User: The target is the tellurite resistance protein TerB, with this sequence: MFGMFKKKARKAVAEVKKMENRDAVEATVWGAYAIAYADGTCDAKEIAVLEKTISALPAFSPFAGEVAQMSSNIRARYEASPRSANAQAYRELSDVAGTSDAVDVLCLCLDIADQDGIGEEEEVTLKKIAQSLQLSLDQYL

The starting design is a 64-residue minibinder: NISYMIKYLLKIILKVEDGDEKILKKALKQARFLKRYGKPSPENRRKLDIIEKLLIDFLEEIKQ

What site does it cover?

Reply: A largely helical surface, running from a hydrophobic stretch with target Phe2, Phe5, Ala9, Val13 and Val16 to an acidic patch with target Asp23, Glu26, Glu92 and Asp95. Binder helices 1 and 3 supply most of the contacts. Every structure and outcome here is predicted, with no binding measurements involved.

User: With that design as the baseline, what does phenylalanine in place of binder Leu54 do?

Reply: It is predicted to impair binding. Leu54, on helix 3, lies against target Phe5, Lys8 and Ala9. The variant cannot be placed reliably, so the cause is unclear, though the ring may fit poorly among its present neighbours.

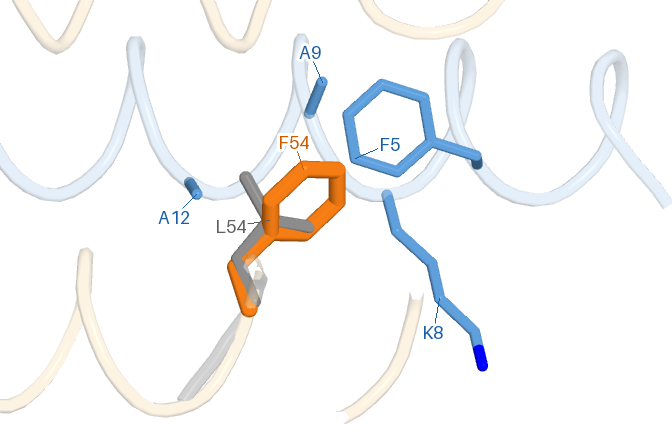
Phenylalanine (orange) in place of Leu54 (gray) is overlaid on the baseline pose, with target Phe5, Lys8, Ala9 and Ala12 in blue. In every panel, a dashed line is a polar contact in that particular model; the discussion ignores those that don't recur across predictions.

User: What about phenylalanine in place of Asn1, histidine in place of Ser41 and isoleucine in place of Glu61?

Reply: The calculation strongly disfavors them. Binder Asn1 and Glu61 only graze the target, whereas Ser41, in a loop, hydrogen-bonds to target Asp95. Losing that bond may matter, but there is no dependable structure to check.

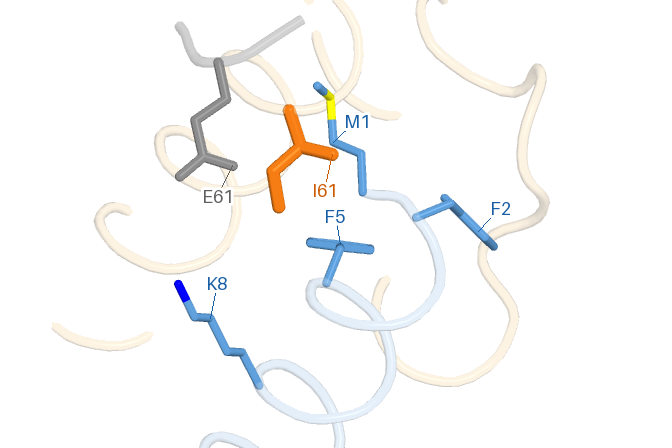
Isoleucine in place of Glu61 is overlaid near target Met1, Phe2, Phe5 and Lys8.

User: And leucine in place of Tyr4, glutamate in place of Ile13 and glutamine in place of Leu24?

Reply: This variant is far less likely to bind, by the model, and its pose is uncertain. In the baseline, Tyr4 meets target Ala97 and Gly98, Ile13 meets target Ala9, and Leu24 meets target Phe5. Polar replacements probably suit those last two hydrophobic contacts badly.

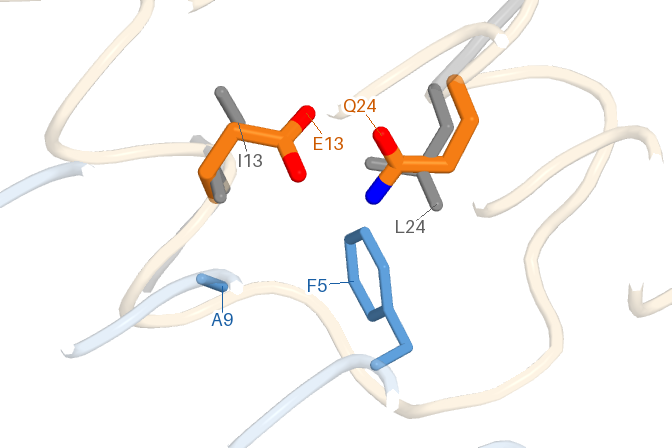
Glutamate in place of Ile13 and glutamine in place of Leu24 are overlaid beside target Phe5 and Ala9.

User: How does valine in place of Ile50 fare?

Reply: It is expected to enhance affinity greatly and becomes the baseline. Valine, one carbon smaller, keeps the contacts with target Ala12, Glu15, Val16 and Met19. Binder Leu54 now also reaches target Ala12, and binder Glu43 loses a close like-charge approach to target Asp23. The smaller side chain may let helix 3 settle better.

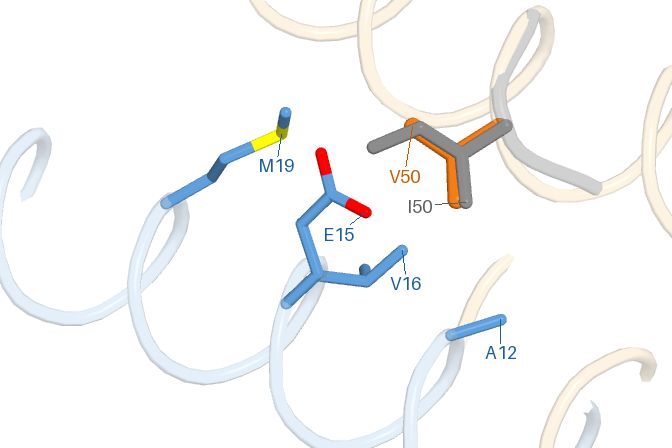
Valine in place of Ile50 is shown with target Ala12, Glu15, Val16 and Met19.

User: What of leucine in place of Tyr4, leucine in place of Ile13 and tryptophan in place of binder Val16?

Reply: These helix 1 edits are inferior by the score. Leu4 still touches target Gly98, but Leu13 only brushes target Ala9. Tryptophan trades target Phe2 for Phe5, the backbone hydrogen bonds from binder positions 14 and 16 to target Lys6 disappear, and binder Ile62 leaves target Met1. Together these suggest a looser fit.

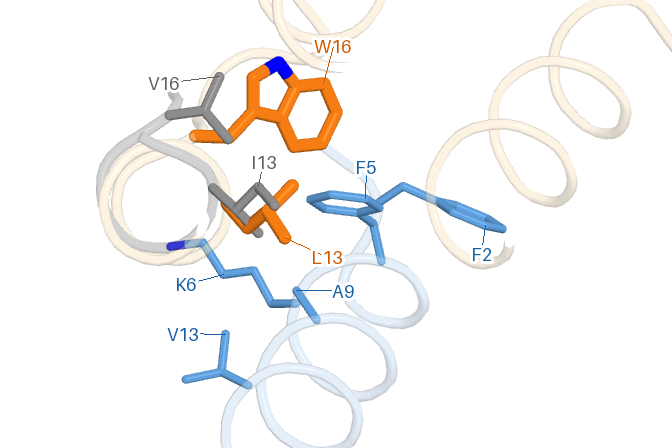
Tryptophan in place of Val16 and leucine in place of Ile13 appear with target Phe2, Phe5, Lys6 and Ala9.

User: Suppose a round has arginine in place of Tyr4, glutamate in place of Lys7 and alanine in place of Arg46?

Reply: That is predicted to improve binding, and all three edits carry forward. Arg4 exchanges contact with target Gly98 for a hydrogen bond to target Gln134. Where Lys7 hardly engaged, Glu7 forms a salt bridge with target Lys17 and touches target Thr99, despite nearby target Glu20. Position 46 stays marginal, so the new polar pairings are the likelier explanation.

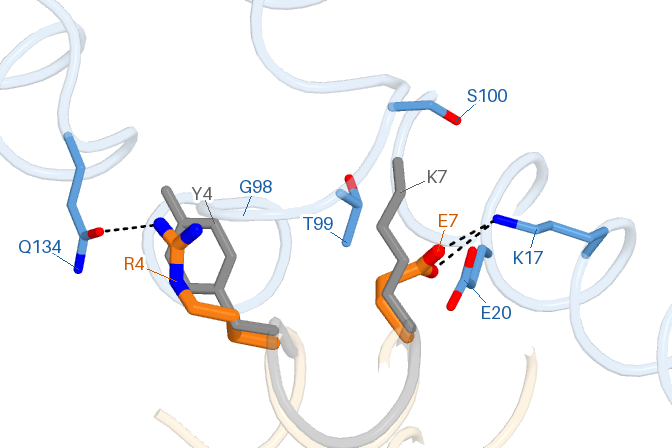
Glutamate in place of Lys7 and arginine in place of Tyr4 appear with target Lys17, Glu20, Thr99 and Gln134.

User: What follows from histidine in place of Leu10, valine in place of Ala46 and tyrosine in place of Glu61?

Reply: They are expected to reduce affinity sharply. Leu10 covers target Val13 and Val16, while the more polar histidine meets target Val13 and Lys17. Val46 remains peripheral and Tyr61 reaches target Phe2, but the binder shifts and its Ser3 loses a hydrogen bond to the backbone of target Asp95. Leu10 may be a hydrophobic anchor.

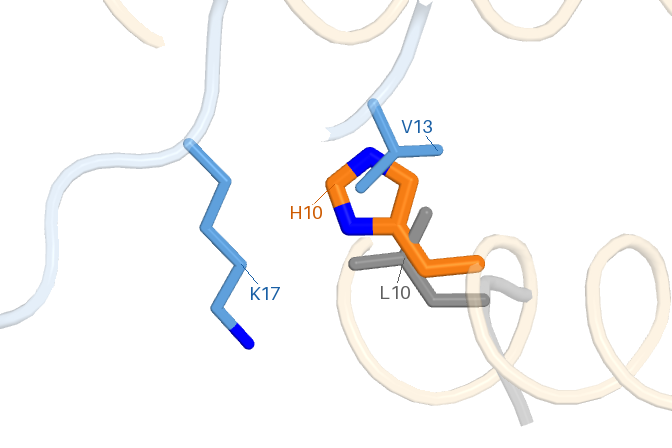
Histidine in place of Leu10 appears by target Val13 and Lys17, with the old binder laid onto the new pose.

User: And methionine in place of Leu54, lysine in place of Phe58 and valine in place of Ile62?

Reply: The set is far inferior by the score, with no trustworthy pose. In the baseline these helix 3 residues cover target Met1, Phe2, Phe5, Lys8, Ala9 and Ala12. A charged lysine is plausibly a poor substitute for Phe58 against the two target rings.

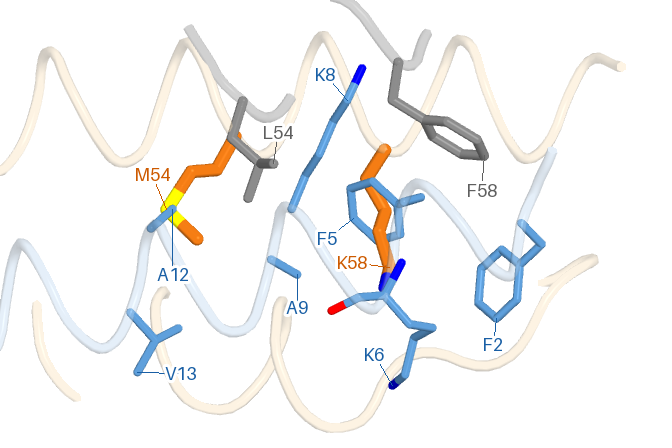
Methionine in place of Leu54 and lysine in place of Phe58 are overlaid near target Phe2, Phe5, Lys8 and Ala9.

User: How about glutamate in place of Ile13, leucine in place of binder Val16 and arginine in place of Glu61?

Reply: By the model, this design is much less likely to bind. Its contacts are unresolved, but glutamate would again put a charge against target Ala9. Binder Val16's contacts with target Phe2 and Lys6 may also suffer, while Glu61 has little contact to lose.

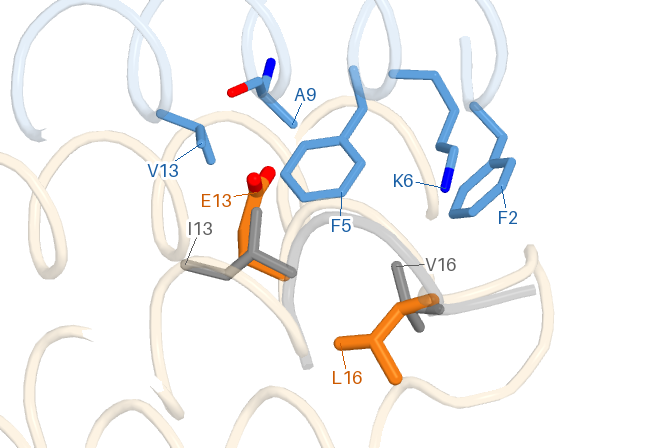
Glutamate in place of Ile13 and leucine in place of Val16 are overlaid by target Phe2, Lys6 and Ala9.

User: What happens with arginine in place of Ser3, tyrosine in place of Ile6 and arginine in place of Glu43?

Reply: They are disfavored by the calculation. Arg43 replaces repulsion with salt bridges to target Asp23, Glu26 and Glu92, and Tyr6 adds a hydrogen bond to target Glu20. Arg3 pairs with target Glu20 and Asp101, but gives up serine's bond to target Asp95 and approaches positive target Lys17. Binder Glu7 loses its salt bridge to that lysine. The costs on helix 1 may outweigh the gains.

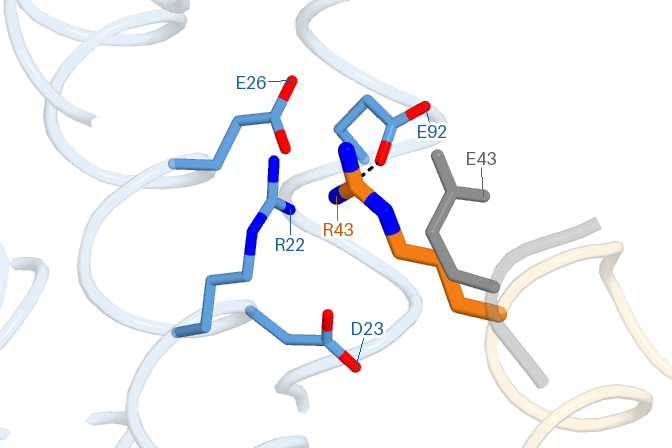
Arginine in place of Glu43 is shown with target Arg22, Asp23, Glu26 and Glu92.

User: And isoleucine in place of Glu7, glutamate in place of Ala46 and glutamate in place of Lys47?

Reply: This round is predicted to impair binding severely. No reliable placement emerges, but the edits remove the salt-bridge partners of target Lys17 and Asp23, binder Glu7 and Lys47. Adding negative charge near an acidic surface probably compounds the loss.

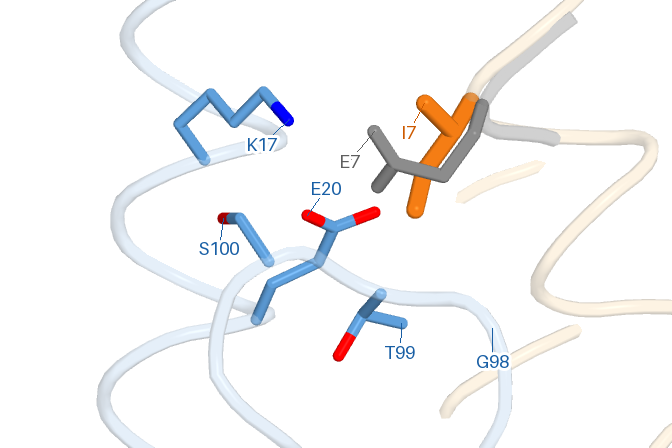
Isoleucine in place of Glu7 is overlaid beside target Lys17, Glu20 and Thr99.

User: What about leucine in place of Arg4, arginine in place of Glu17 and glutamine in place of Leu54?

Reply: They are heavily disfavored by the calculation, and the pose is undetermined. Binder Glu17 only skims target Phe2. Likelier causes are that leucine cannot keep Arg4's hydrogen bond to target Gln134, and that glutamine brings a polar amide to Leu54's mostly nonpolar patch.

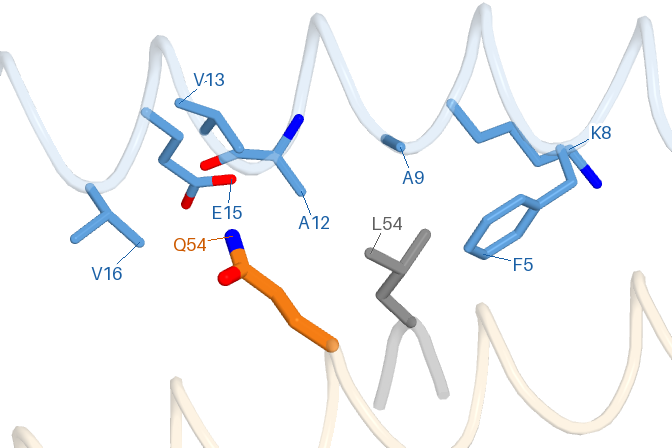
Glutamine in place of Leu54 is overlaid near target Phe5, Lys8, Ala9 and Ala12.

User: How do threonine in place of Lys47, isoleucine in place of Leu54 and asparagine in place of Ile62 fare?

Reply: They are expected to reduce affinity greatly. Lys47 lies along target Val16, Met19 and Glu20 and pairs with target Asp23, which short, neutral threonine is unlikely to match. Packing near target Met1 and Phe5 could also weaken, though the new arrangement is unknown.

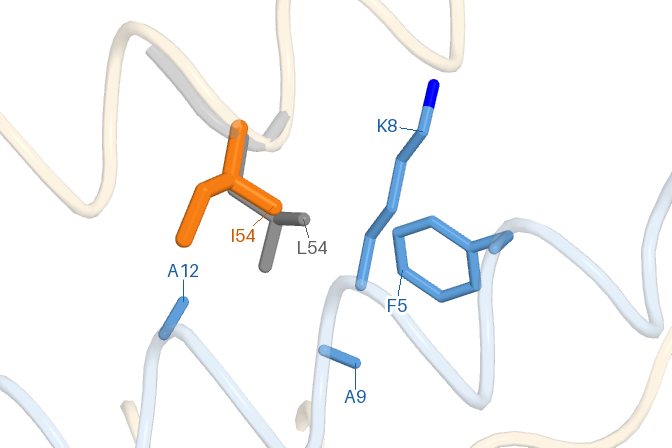
Isoleucine in place of Leu54 is overlaid by target Phe5, Lys8, Ala9 and Ala12.

User: And isoleucine in place of Arg4, tyrosine in place of Ile13 and tyrosine in place of Lys47?

Reply: The result is far inferior by the score and lacks a credible pose. It removes the side chains that bond to target Gln134 and Asp23, and Tyr13 may crowd target Ala9. Any of these could contribute.

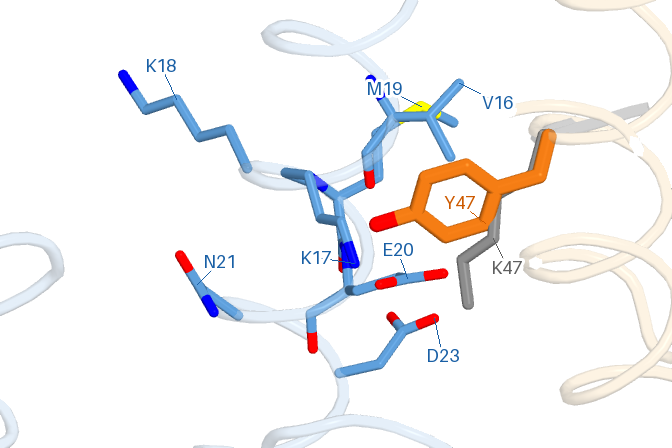
Tyrosine in place of Lys47 is overlaid near target Val16, Met19, Glu20 and Asp23.

User: What does tyrosine in place of Phe58 do?

Reply: It leaves predicted binding about the same, so the baseline stays. The ring still meets target Phe2 and Phe5 and adds target Met1, while binder Arg4 picks up target Gly98. The hydroxyl seems tolerated without a clear benefit.

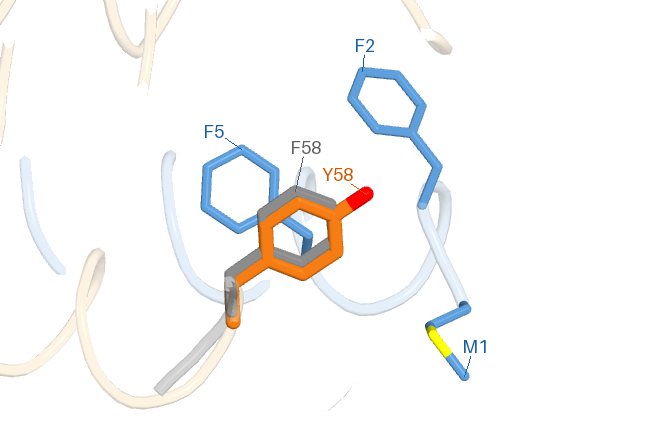
Tyrosine in place of Phe58 is shown with target Met1, Phe2 and Phe5.

User: What of lysine in place of Glu43, arginine in place of Lys53 and phenylalanine in place of Leu54?

Reply: The calculation favors them, and they join the baseline. Lys43 turns repulsion from target Glu26 and Glu92 into salt bridges. Position 53 has no lasting contact either way, and Phe54 keeps target Lys8, Ala9 and Ala12 but leaves target Phe5. Binder Ser3 moves its hydrogen bond to the backbone of target Ala97, while helix 1 loses contacts with target Phe2 and Lys6. The charge reversal plausibly drives the gain, since Phe54 alone is disfavored in the starting design, but no round isolates it.

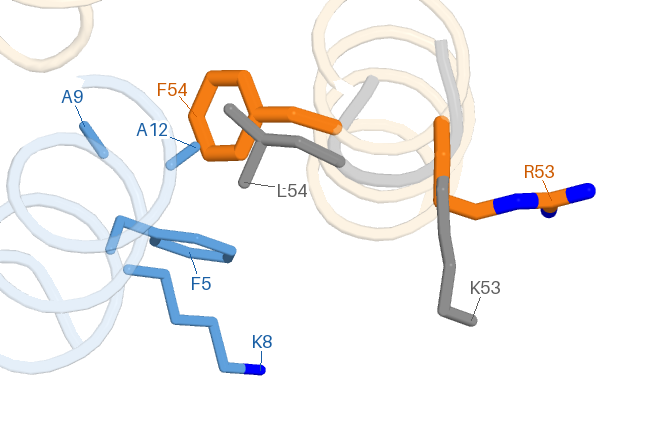
Phenylalanine in place of Leu54 and arginine in place of Lys53 appear with target Phe5, Lys8, Ala9 and Ala12.

User: Which design is best overall?

Reply: The one carrying Arg4, Glu7, Lys43, Ala46, Val50, Arg53 and Phe54: NISRMIEYLLKIILKVEDGDEKILKKALKQARFLKRYGKPSPKNRAKLDVIERFLIDFLEEIKQ

By the model, it is far more likely to bind than the starting design, and its interface is predicted with confidence.

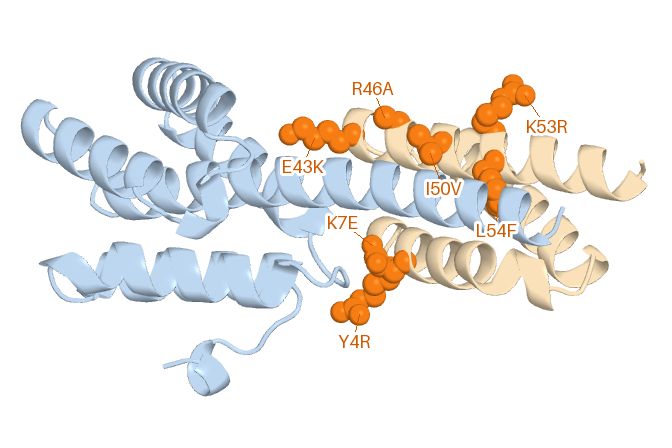
The final complex shows the target in pale blue and the binder in pale orange, with side chains that differ from the start as orange spheres.

User: So what does this target want from a binder?

Reply: The predictions favor well-fitted nonpolar side chains along the target's hydrophobic stretch: binder Leu10, Ile13, Leu14 and Val16, an aromatic ring at 58, and valine at 50, the only gain traced to a single edit. Position 54 takes leucine or phenylalanine, depending on the accompanying edits.

Around that core, they favor complementary charges: binder Glu7 against target Lys17, binder Lys43 against target Glu26 and Glu92, and binder Lys47 against target Asp23. Hydrogen bonds link binder Ser3 to target Ala97, binder Arg4 to target Gln134, and binder Ser41 and Asn44 to target Asp95.

They disfavor designs that put polar or charged side chains at binder positions 10 or 13, put lysine at 58, replace Lys47, or add salt bridges at the expense of existing bonds. Those warnings come from combined edits, so each position's share remains uncertain.